Engineer: The target is a metal-binding protein from Haloferacaceae, possibly one domain of it: MKKNELVHYHALLKQVSTDFVERGIVTREEFAEYEELGISPVALRASRDQHEEAVLLLSEILSVAAGREAEERASEEPTAGESPSTDEHALTTW
The starting binder is this nanobody: DVQLQASGGGSVQAGGSLRLSCVASQNLSIFRVIGWYRQVPGSQRERVALILGDTLSYAGSVEGRFTISRDNAKNSIYLQMNNLKPEDSAVYYCRALRRGIYWGQGTQVTVSS

Modelled complex:
């Protein structure tokens, strides 16, 4: 992937991750791992490999958060009147 | 330059336990993300468990049954797999993230009913 493309993905993923932190979907502790890289998407002096490292880490943070959200939604059931005794067999198999 | 070696796979009956090990050639502190993936033939590799900084994360299908841990003195991470089910049968890979993605060799886990 070219540096220009990585810079765009880095900026997008940081913006989404920041929004998710504000909404409580990504924890501040998880986002701190990204912040510790010290790589800004607007820092044109950062190398292609530094932007790639940031993109990979943000992608992992978001993937973890997305998995938590999917599990939370499955356990909450959108229709609260449904019996919970059978819902575990749907997709959240063991 | 980073090498990961996974071991501990084998065959067990449903309800049994296995412990996987992954040894890194480098100090574990250099990895911001390290953990386990698994793959069933014909499917994509799926995340099982990982360590992100100090946060532990599990796939919903294994939460409560699997435990990831690390031993910094041995440069190793472990996956304790309890109450194994036939759907846990897969090749398990350890994976680390540092400037790039590094994969270990797979270890086969087979759970029979």
């Amino acid at each position: 992937m070219k540096k220009n493309e990585l810079v765009h993905y880095h900026a997008l993923l940081k913006q989404v991750s920041t929004d998710f932190v504000e909404r409580g979907i990504v924890t501040r502790e998880e986002f701190a791992e990204y912040e510790e890289l010290g790589i800004s998407p607007v820092a044109l002096r950062a190398s292609r490999d530094q932007h790639e490292e940031a993109v990979l880490l943000l992608s992992e943070i978001l993937s973890v958060a997305a998995g938590r959200e999917a599990e939370e939604r499955a356990s909450e059931e959108p229709t609260a009147g449904e019996s919970p005794s059978t819902d575990e067999h749907a997709l959240t198999t063991w | 330059d980073v090498q990961l070696q996974a071991s501990g796979g084998g065959s067990v009956q449903a309800g049994g336990s296995l412990r996987l090990s992954c040894v890194a050639s480098q100090n574990l502190s250099i990895f911001r993300v390290i953990g386990w993936y698994r793959q069933v033939p014909g499917s994509q590799r799926e995340r099982v468990a990982l360590i992100l900084g100090d946060t532990l994360s599990y796939a919903g299908s294994v939460e409560g049954r699997f435990t990831i841990s690390r031993d910094n003195a041995k440069n190793s991470i472990y996956l304790q797999m309890n109450n194994l089910k036939p759907e846990d049968s897969a090749v398990y890979y350890c994976r680390a993230l540092r400037r790039g993605i590094y994969w270990g060799q797979g270890t086969q886990v087979t759970v029979s009913s």
Where does it sit on the target?

Analyst: On a helical surface crowded with acids. E29, E30, E33, E36, D49, E53, E60 and E71 all lie there, with apolar L37, L56, L57, I61 and V64 among them. From the binder, R32 in CDR1 forms salt bridges with E33 and E36, and R95 in CDR3 forms one with E60. V33 rests against E60, L52 in CDR2 against E30 and I61, and L97 and I101 in CDR3 against L56. Binder numbers simply count along the chain. These structures and rankings are computed, not measured, so experiments could show different binding.

Engineer: The first variant carries three CDR2 mutations, L52M/G53P/S57G. How does it do?

Analyst: L52M/G53P/S57G underperforms the baseline by a wide margin in silico, so the starting design remains the baseline. Before the change, L52 touches E30 and I61, G53 sits close to E33 with little real contact, and S57 lies against V64. Afterwards the model finds no reliable placement, so the new contacts can't be read. Proline stiffens a backbone and glycine loosens it, which may disturb the loop, but the three mutations aren't separated.

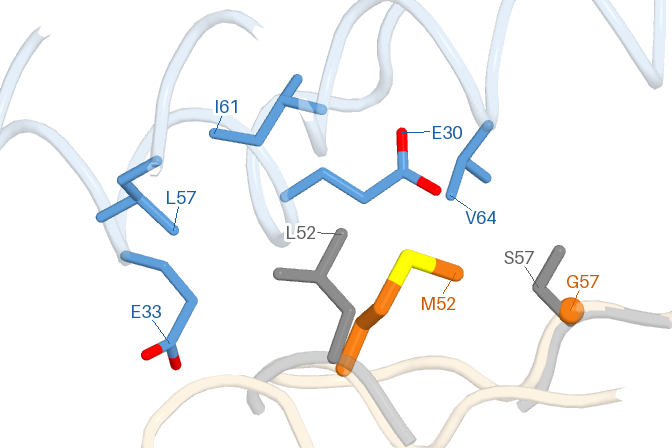
L52M and S57G laid onto the earlier design's pose, near target residues E30, E33, L57, I61 and V64; old side chains are gray, new ones orange and target residues blue. Dashes in these pictures mark polar contacts in a single prediction; the text follows the consensus of the predictions, so the two can differ.

Engineer: Next is R32Y/L97E/I101L, one mutation in CDR1 and two in CDR3.

Analyst: Predicted affinity is far lower for R32Y/L97E/I101L, and the baseline stands. R32 holds E33 and E36 and also lies along L37 and L57; L97 covers L56 and L57, and I101 touches L56. None of the replacements can be placed with confidence. Two of them shift charge the wrong way for an acidic surface: tyrosine drops a positive charge and glutamate adds a negative one. That is a likely reason, though the shares can't be divided.

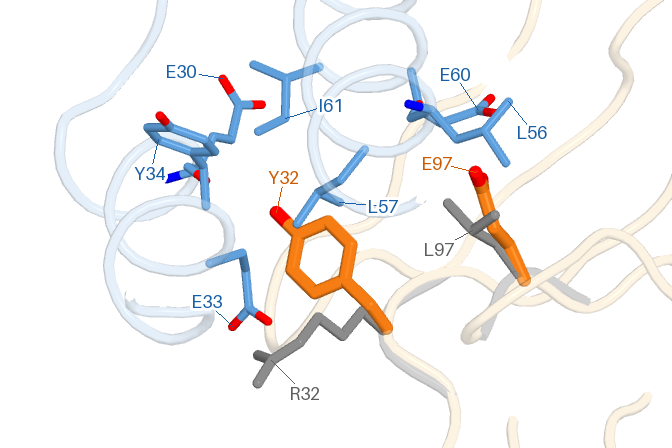
R32Y and L97E laid onto the earlier design's pose, near target residues E30, E33, Y34, L56, L57, E60 and I61.

Engineer: What about L52F alone, a larger, aromatic side chain in CDR2?

Analyst: L52F falls far short of the baseline in silico and isn't kept. Leucine fits against E30 and I61, whereas the phenylalanine variant has no dependable pose. Since this is a single mutation, the loss belongs to position 52. Both side chains are apolar, so the ring's bulk is the likelier problem.

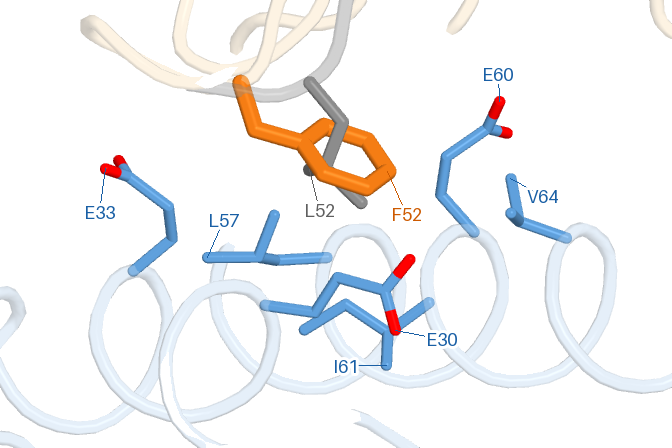
L52F, with target residues E30, E33, L57, E60, I61 and V64.

Engineer: T55K puts a positive charge in CDR2, close to E29 and E30. Does that pay?

Analyst: T55K underperforms by a wide margin in silico, and T55 stays. The threonine rests on E30; the lysine's position can't be resolved. Opposite charges nearby would suggest a gain, so charge alone doesn't account for this result, and the contacts offer no explanation.

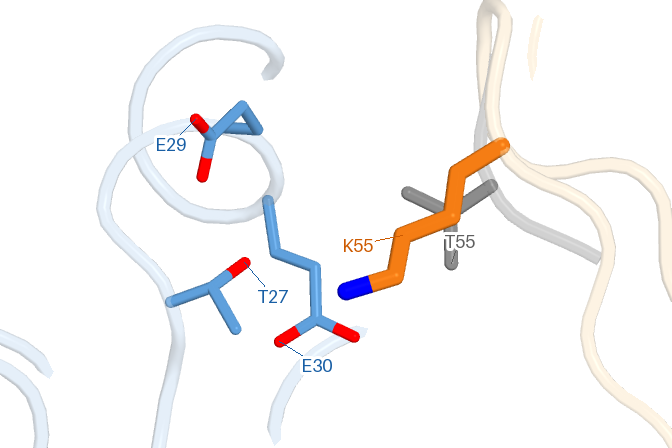
T55K, with target residues T27, E29 and E30.

Engineer: Then G53N/S57W/I101F, which enlarges three side chains across CDR2 and CDR3?

Analyst: G53N/S57W/I101F has a far lower predicted affinity, leaving the baseline as it was. The residues replaced are G53 near E33, S57 against V64 and I101 against L56, and no trustworthy contacts replace theirs. Added bulk at a close-fitting surface may be to blame, but this variant can't say at which position.

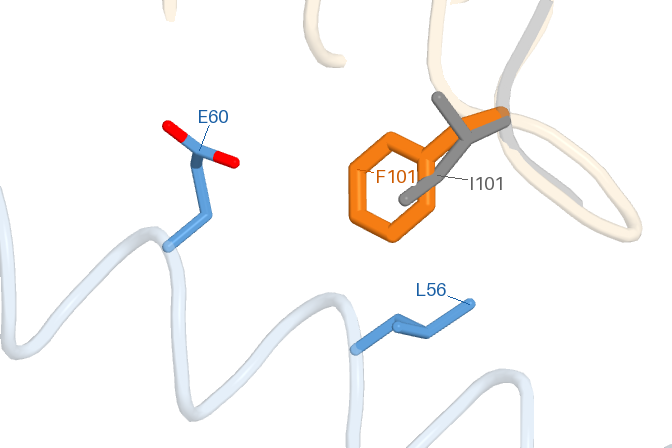
I101F laid onto the earlier design's pose, near target residues L56 and E60.

Engineer: V33R/G53N/R99H adds an arginine in CDR1 and exchanges one for histidine in CDR3.

Analyst: V33R/G53N/R99H also lands far below the baseline in silico. V33 sits against E60, G53 lies near E33, and R99 touches E53. The variant has no clear pose, so whether R33 reaches an acid is unknown. The contacts leave the cause open, and the three mutations remain tangled together.

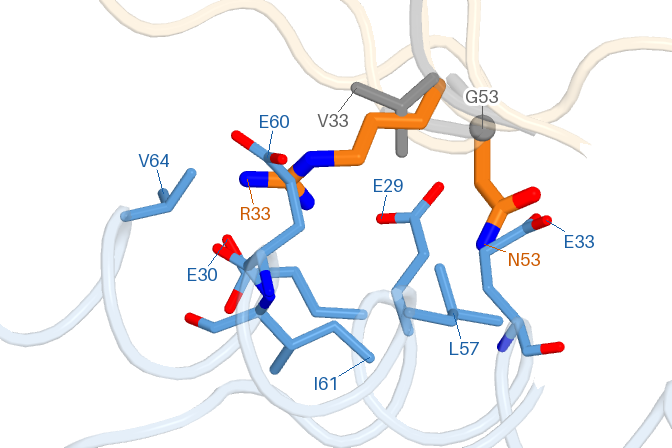
V33R and G53N laid onto the earlier design's pose, near target residues E29, E30, E33, L57, E60, I61 and V64.

Engineer: R95G strips a CDR3 side chain entirely. What happens?

Analyst: R95G underperforms the baseline in silico, plainly but not drastically, and R95 is retained. The arginine's salt bridge with E60 disappears, and glycine makes no lasting contact with the target. Elsewhere, R32 gains a hydrogen bond to the backbone of E33, while T55 loses its contact with E30. The missing charge pair is the simplest explanation.

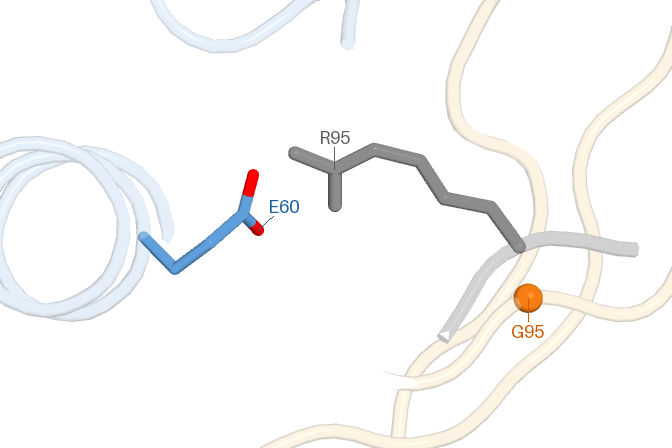
R95G, with target residue E60.

Engineer: And R99Q, which trades charge for a neutral polar side chain in CDR3?

Analyst: R99Q is level with the baseline in silico, so the baseline keeps R99. Arginine and glutamine both lie against E53. In this design the arginine shows no salt bridge there, which may be why losing its charge costs nothing noticeable.

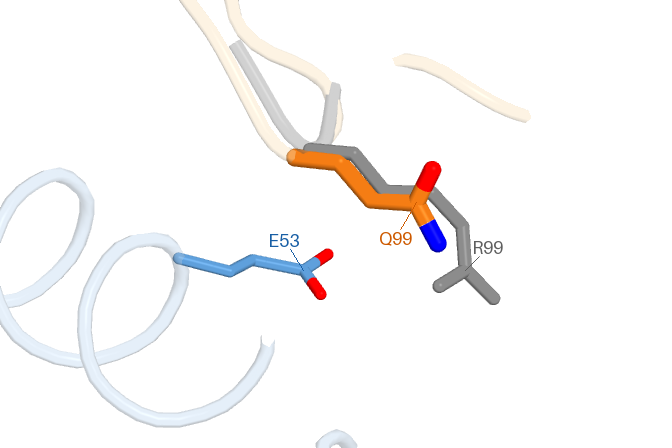
R99Q, with target residue E53.

Engineer: R32S tests the CDR1 arginine on its own, with a small polar residue in its place.

Analyst: Predicted affinity is far lower with R32S, and R32 stays. The arginine bridges E33 and E36 and covers L37 and L57, while the serine variant has no settled pose. Serine is short and uncharged, so it can't form those salt bridges. With nothing else changed, the loss points squarely at this position.

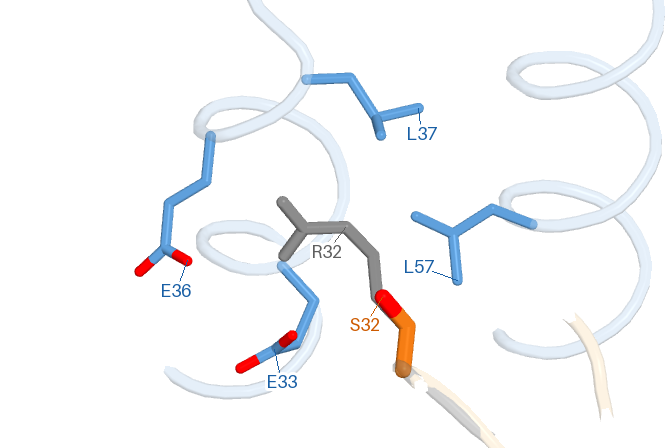
R32S laid onto the earlier design's pose, near target residues E33, E36, L37 and L57.

Engineer: D54K reverses a charge in CDR2. Where does that leave things?

Analyst: D54K outperforms the baseline in silico, and K54 is carried forward. The aspartate had no steady contact with the target. The lysine comes near E33, though only lightly, and L52 now also touches E60. Replacing a negative charge with a positive one beside so many glutamates probably helps even without a firm salt bridge.

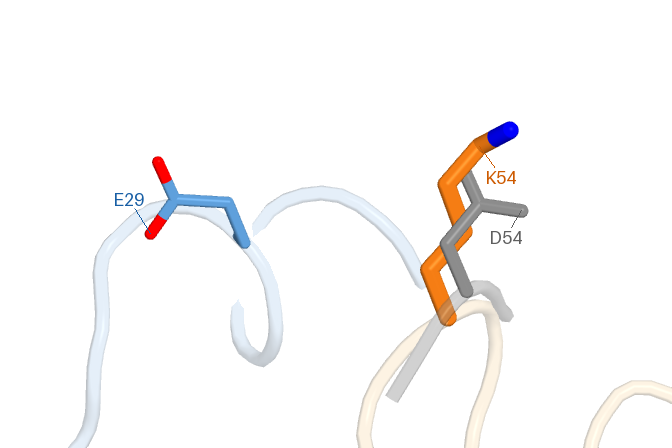
D54K, with target residue E29.

Engineer: With K54 in the baseline, S57V swaps a small polar CDR2 residue for an apolar one.

Analyst: S57V brings a further predicted gain, and V57 joins K54 in the baseline. Serine and valine both lie against V64, but valine is the better apolar match, a reasonable explanation for the improvement. Around it, L50 picks up E60, R98 reaches E53 and R99 reaches D49, while R32 gives up its contact with L57.

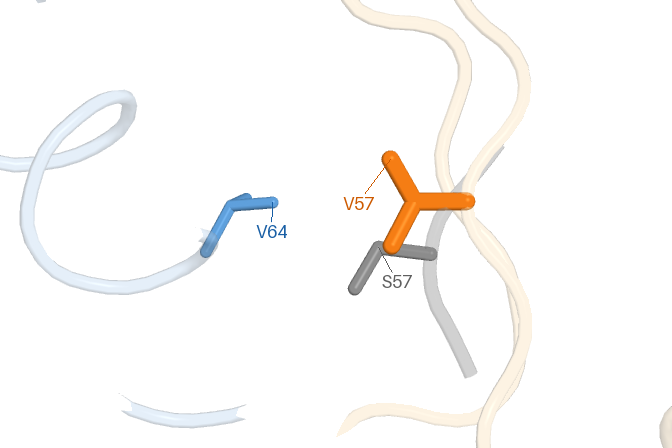
S57V, with target residue V64.

Engineer: G53R/T55V/R98N adds one arginine in CDR2 and removes another from CDR3.

Analyst: G53R/T55V/R98N does far worse than the baseline in silico and is dropped, even though R53 forms new salt bridges with E33 and E36. R32 loses its own bridges to those same two acids and pairs with E53 instead. N98 gives up the salt bridge R98 had with E53, R47 loses one with E60, and V55 moves from E30 to E29. The new arginine seems to displace a charge pair more than add one, though R98N may share the blame.

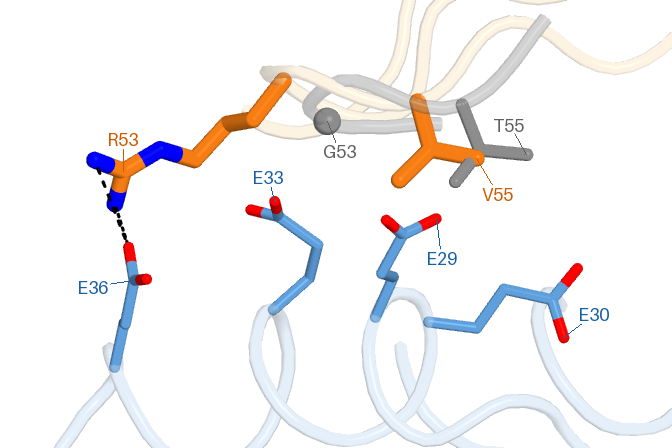
T55V and G53R, with target residues E29, E30, E33 and E36.

Engineer: K54L returns to the position that now holds lysine and makes it apolar.

Analyst: K54L underperforms the baseline in silico, so K54 is kept. The lysine lies close to E29 and E33; the leucine keeps only a slight approach to E33. Losing the positive charge beside these acids is the likely cost.

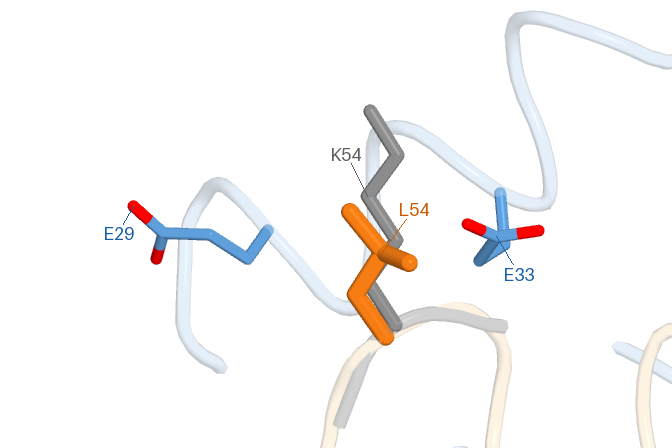
K54L, with target residues E29 and E33.

Engineer: Could L97R, in CDR3, do better by pairing with E60?

Analyst: L97R has a lower predicted affinity, and L97 stays, although the pairing does form. R97 keeps its contact with L56 and makes a salt bridge with E60. R32 and L52 gain contact with L57, and K54 gains a backbone hydrogen bond to E33. Against that, R32 loses its bridge to E36, and R98 loses both its contact and its salt bridge with E53. One new charge pair probably doesn't repay the two given up.

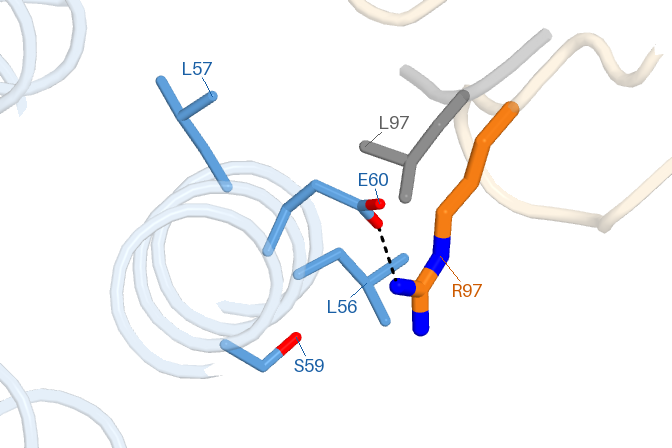
L97R, with target residues L56, L57, S59 and E60.

Engineer: R32F/V33I/K54Q changes two neighbors in CDR1 and the lysine in CDR2.

Analyst: R32F/V33I/K54Q trails the baseline by a wide margin in silico. It replaces R32, which bridges E33 and E36; V33, which touches E60; and K54, which sits near E29 and E33. No reliable pose emerges. Two positive charges vanish from an acidic site, a plausible cause, but the variant doesn't isolate any one mutation.

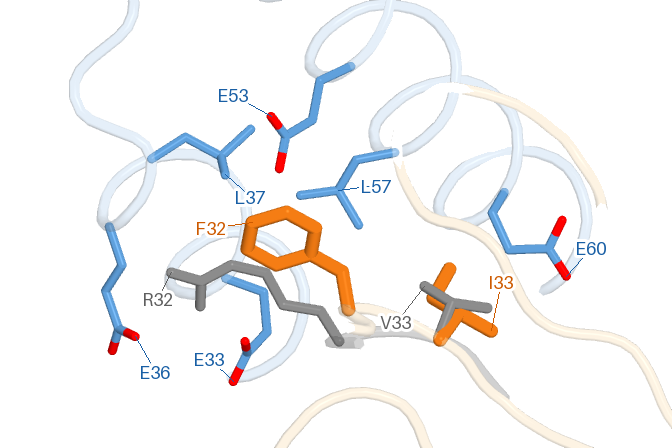
R32F and V33I laid onto the earlier design's pose, near target residues E33, E36, L37, E53, L57 and E60.

Engineer: G53H/T55Y/A59Y brings three ring-bearing side chains into CDR2.

Analyst: Predicted affinity drops sharply for G53H/T55Y/A59Y, and none of the three is kept. G53 sits near E33, T55 rests on E30, and A59 makes only slight contact with E71. The replacements can't be placed reliably. Three much larger side chains may crowd the loop, though which matters most is unknown.

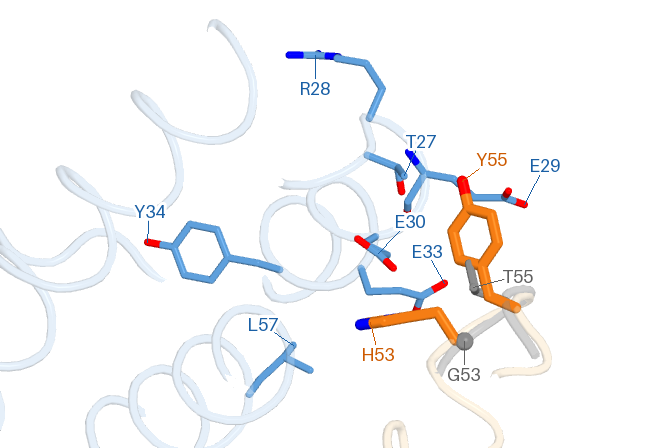
T55Y and G53H laid onto the earlier design's pose, near target residues T27, R28, E29, E30, E33, Y34 and L57.

Engineer: Does G53V, on its own, give a cleaner reading of position 53?

Analyst: It does: G53V underperforms the baseline by a wide margin in silico, and G53 remains. Valine gains proper contact with E33, but L52 loses E33 and L97 loses E60. The added side chain apparently costs its neighbors more than it contributes.

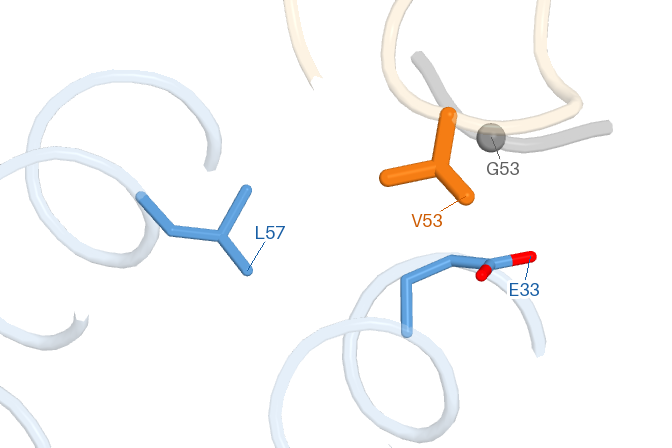
G53V, with target residues E33 and L57.

Engineer: V33G removes the CDR1 side chain beside R32.

Analyst: V33G is far weaker than the baseline in silico, so V33 stays. The valine's contact with E60 is lost, glycine only skirts E33 and L57, and the whole pose shifts. R32 still touches E33 but no longer bridges it, and R47 loses V64. Without that apolar side chain, the binder probably loses part of what holds it in place.

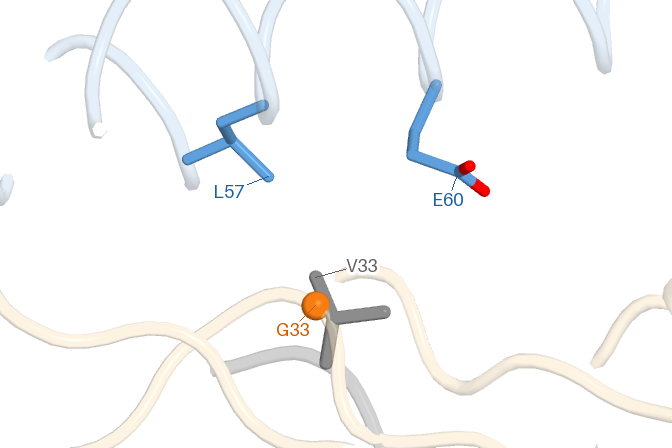
V33G, with target residues L57 and E60.

Engineer: T55I/L97I/R99Q combines one CDR2 mutation with two in CDR3.

Analyst: T55I/L97I/R99Q outperforms the baseline in silico, and all three mutations are carried forward. I55 covers both E29 and E30, where T55 touched only E30. I97 keeps L56 but gives up E60. Q99 still lies against D49 and E53, with a hydrogen bond to E53 replacing the arginine's salt bridge. K54 gains a salt bridge with E36 and a backbone hydrogen bond to E33. The larger apolar contact at 55 may help, but the gain can't be assigned to any single mutation.

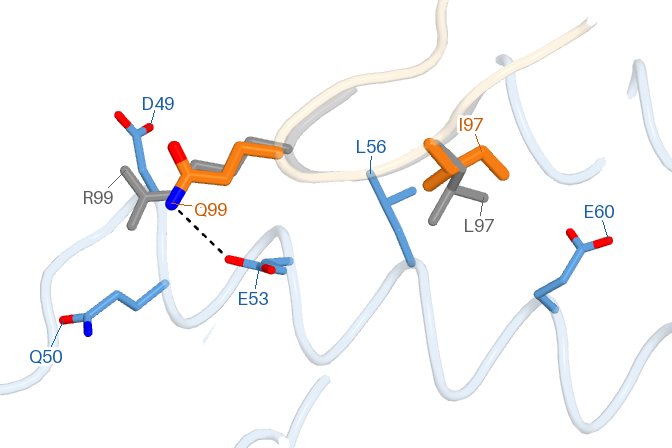
R99Q and L97I, the old binder laid onto the new pose, with target residues D49, Q50, E53, L56 and E60.

Engineer: So which design finishes on top?

Analyst: This last one, carrying D54K, S57V, T55I, L97I and R99Q. Its predicted affinity is far higher than the starting design's, and its modelled interface is confident.
The final sequence is: DVQLQASGGGSVQAGGSLRLSCVASQNLSIFRVIGWYRQVPGSQRERVALILGKILVYAGSVEGRFTISRDNAKNSIYLQMNNLKPEDSAVYYCRAIRQGIYWGQGTQVTVSS

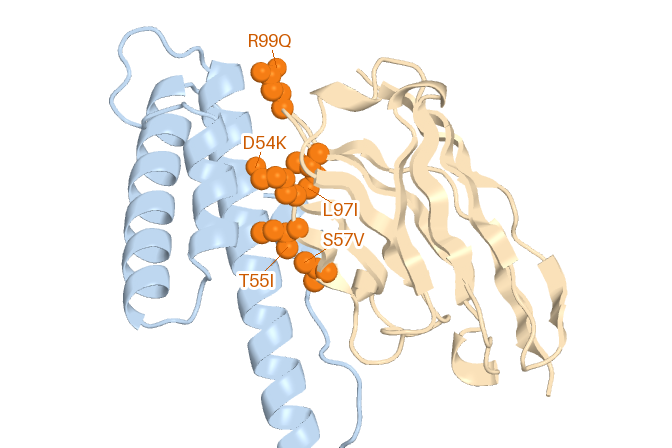
The whole final complex, target pale blue and binder pale orange, with the side chains that differ from the start as orange spheres.

Engineer: What does this target want from a binder?

Analyst: Above all, the predictions favor positive charge in the right places. R32 bridging E33 and E36 is the clearest case: serine alone fails badly, and the variants with tyrosine or phenylalanine there fare no better. R95 pairs with E60, and glycine costs affinity. Lysine at 54 beats both aspartate and leucine, and in the final model it bridges E33 and E36. R98 pairs with E53, but its only substitution came alongside others, so its importance is less certain.

More charge isn't automatically better, though. T55K and L97R both lose ground on their own, so an added charge should not disturb the pairs already there.

Between the charges, the predictions favor apolar side chains of fitting size: valine at 33 beside E60, leucine at 52 against I61, and valine at 57 against V64. Isoleucine at 55 and 97 appears in the best design, but neither was tested alone. At 99, glutamine matches arginine when swapped singly, so a polar side chain beside D49 and E53 is enough.

What to avoid is a side chain at 53, where valine alone is harmful and every other replacement came in a losing combination. Phenylalanine at 52 and glycine at 33 are also poor choices. I101 is best left alone for now: its contact with L56 persists, and its replacements were only tried alongside other mutations.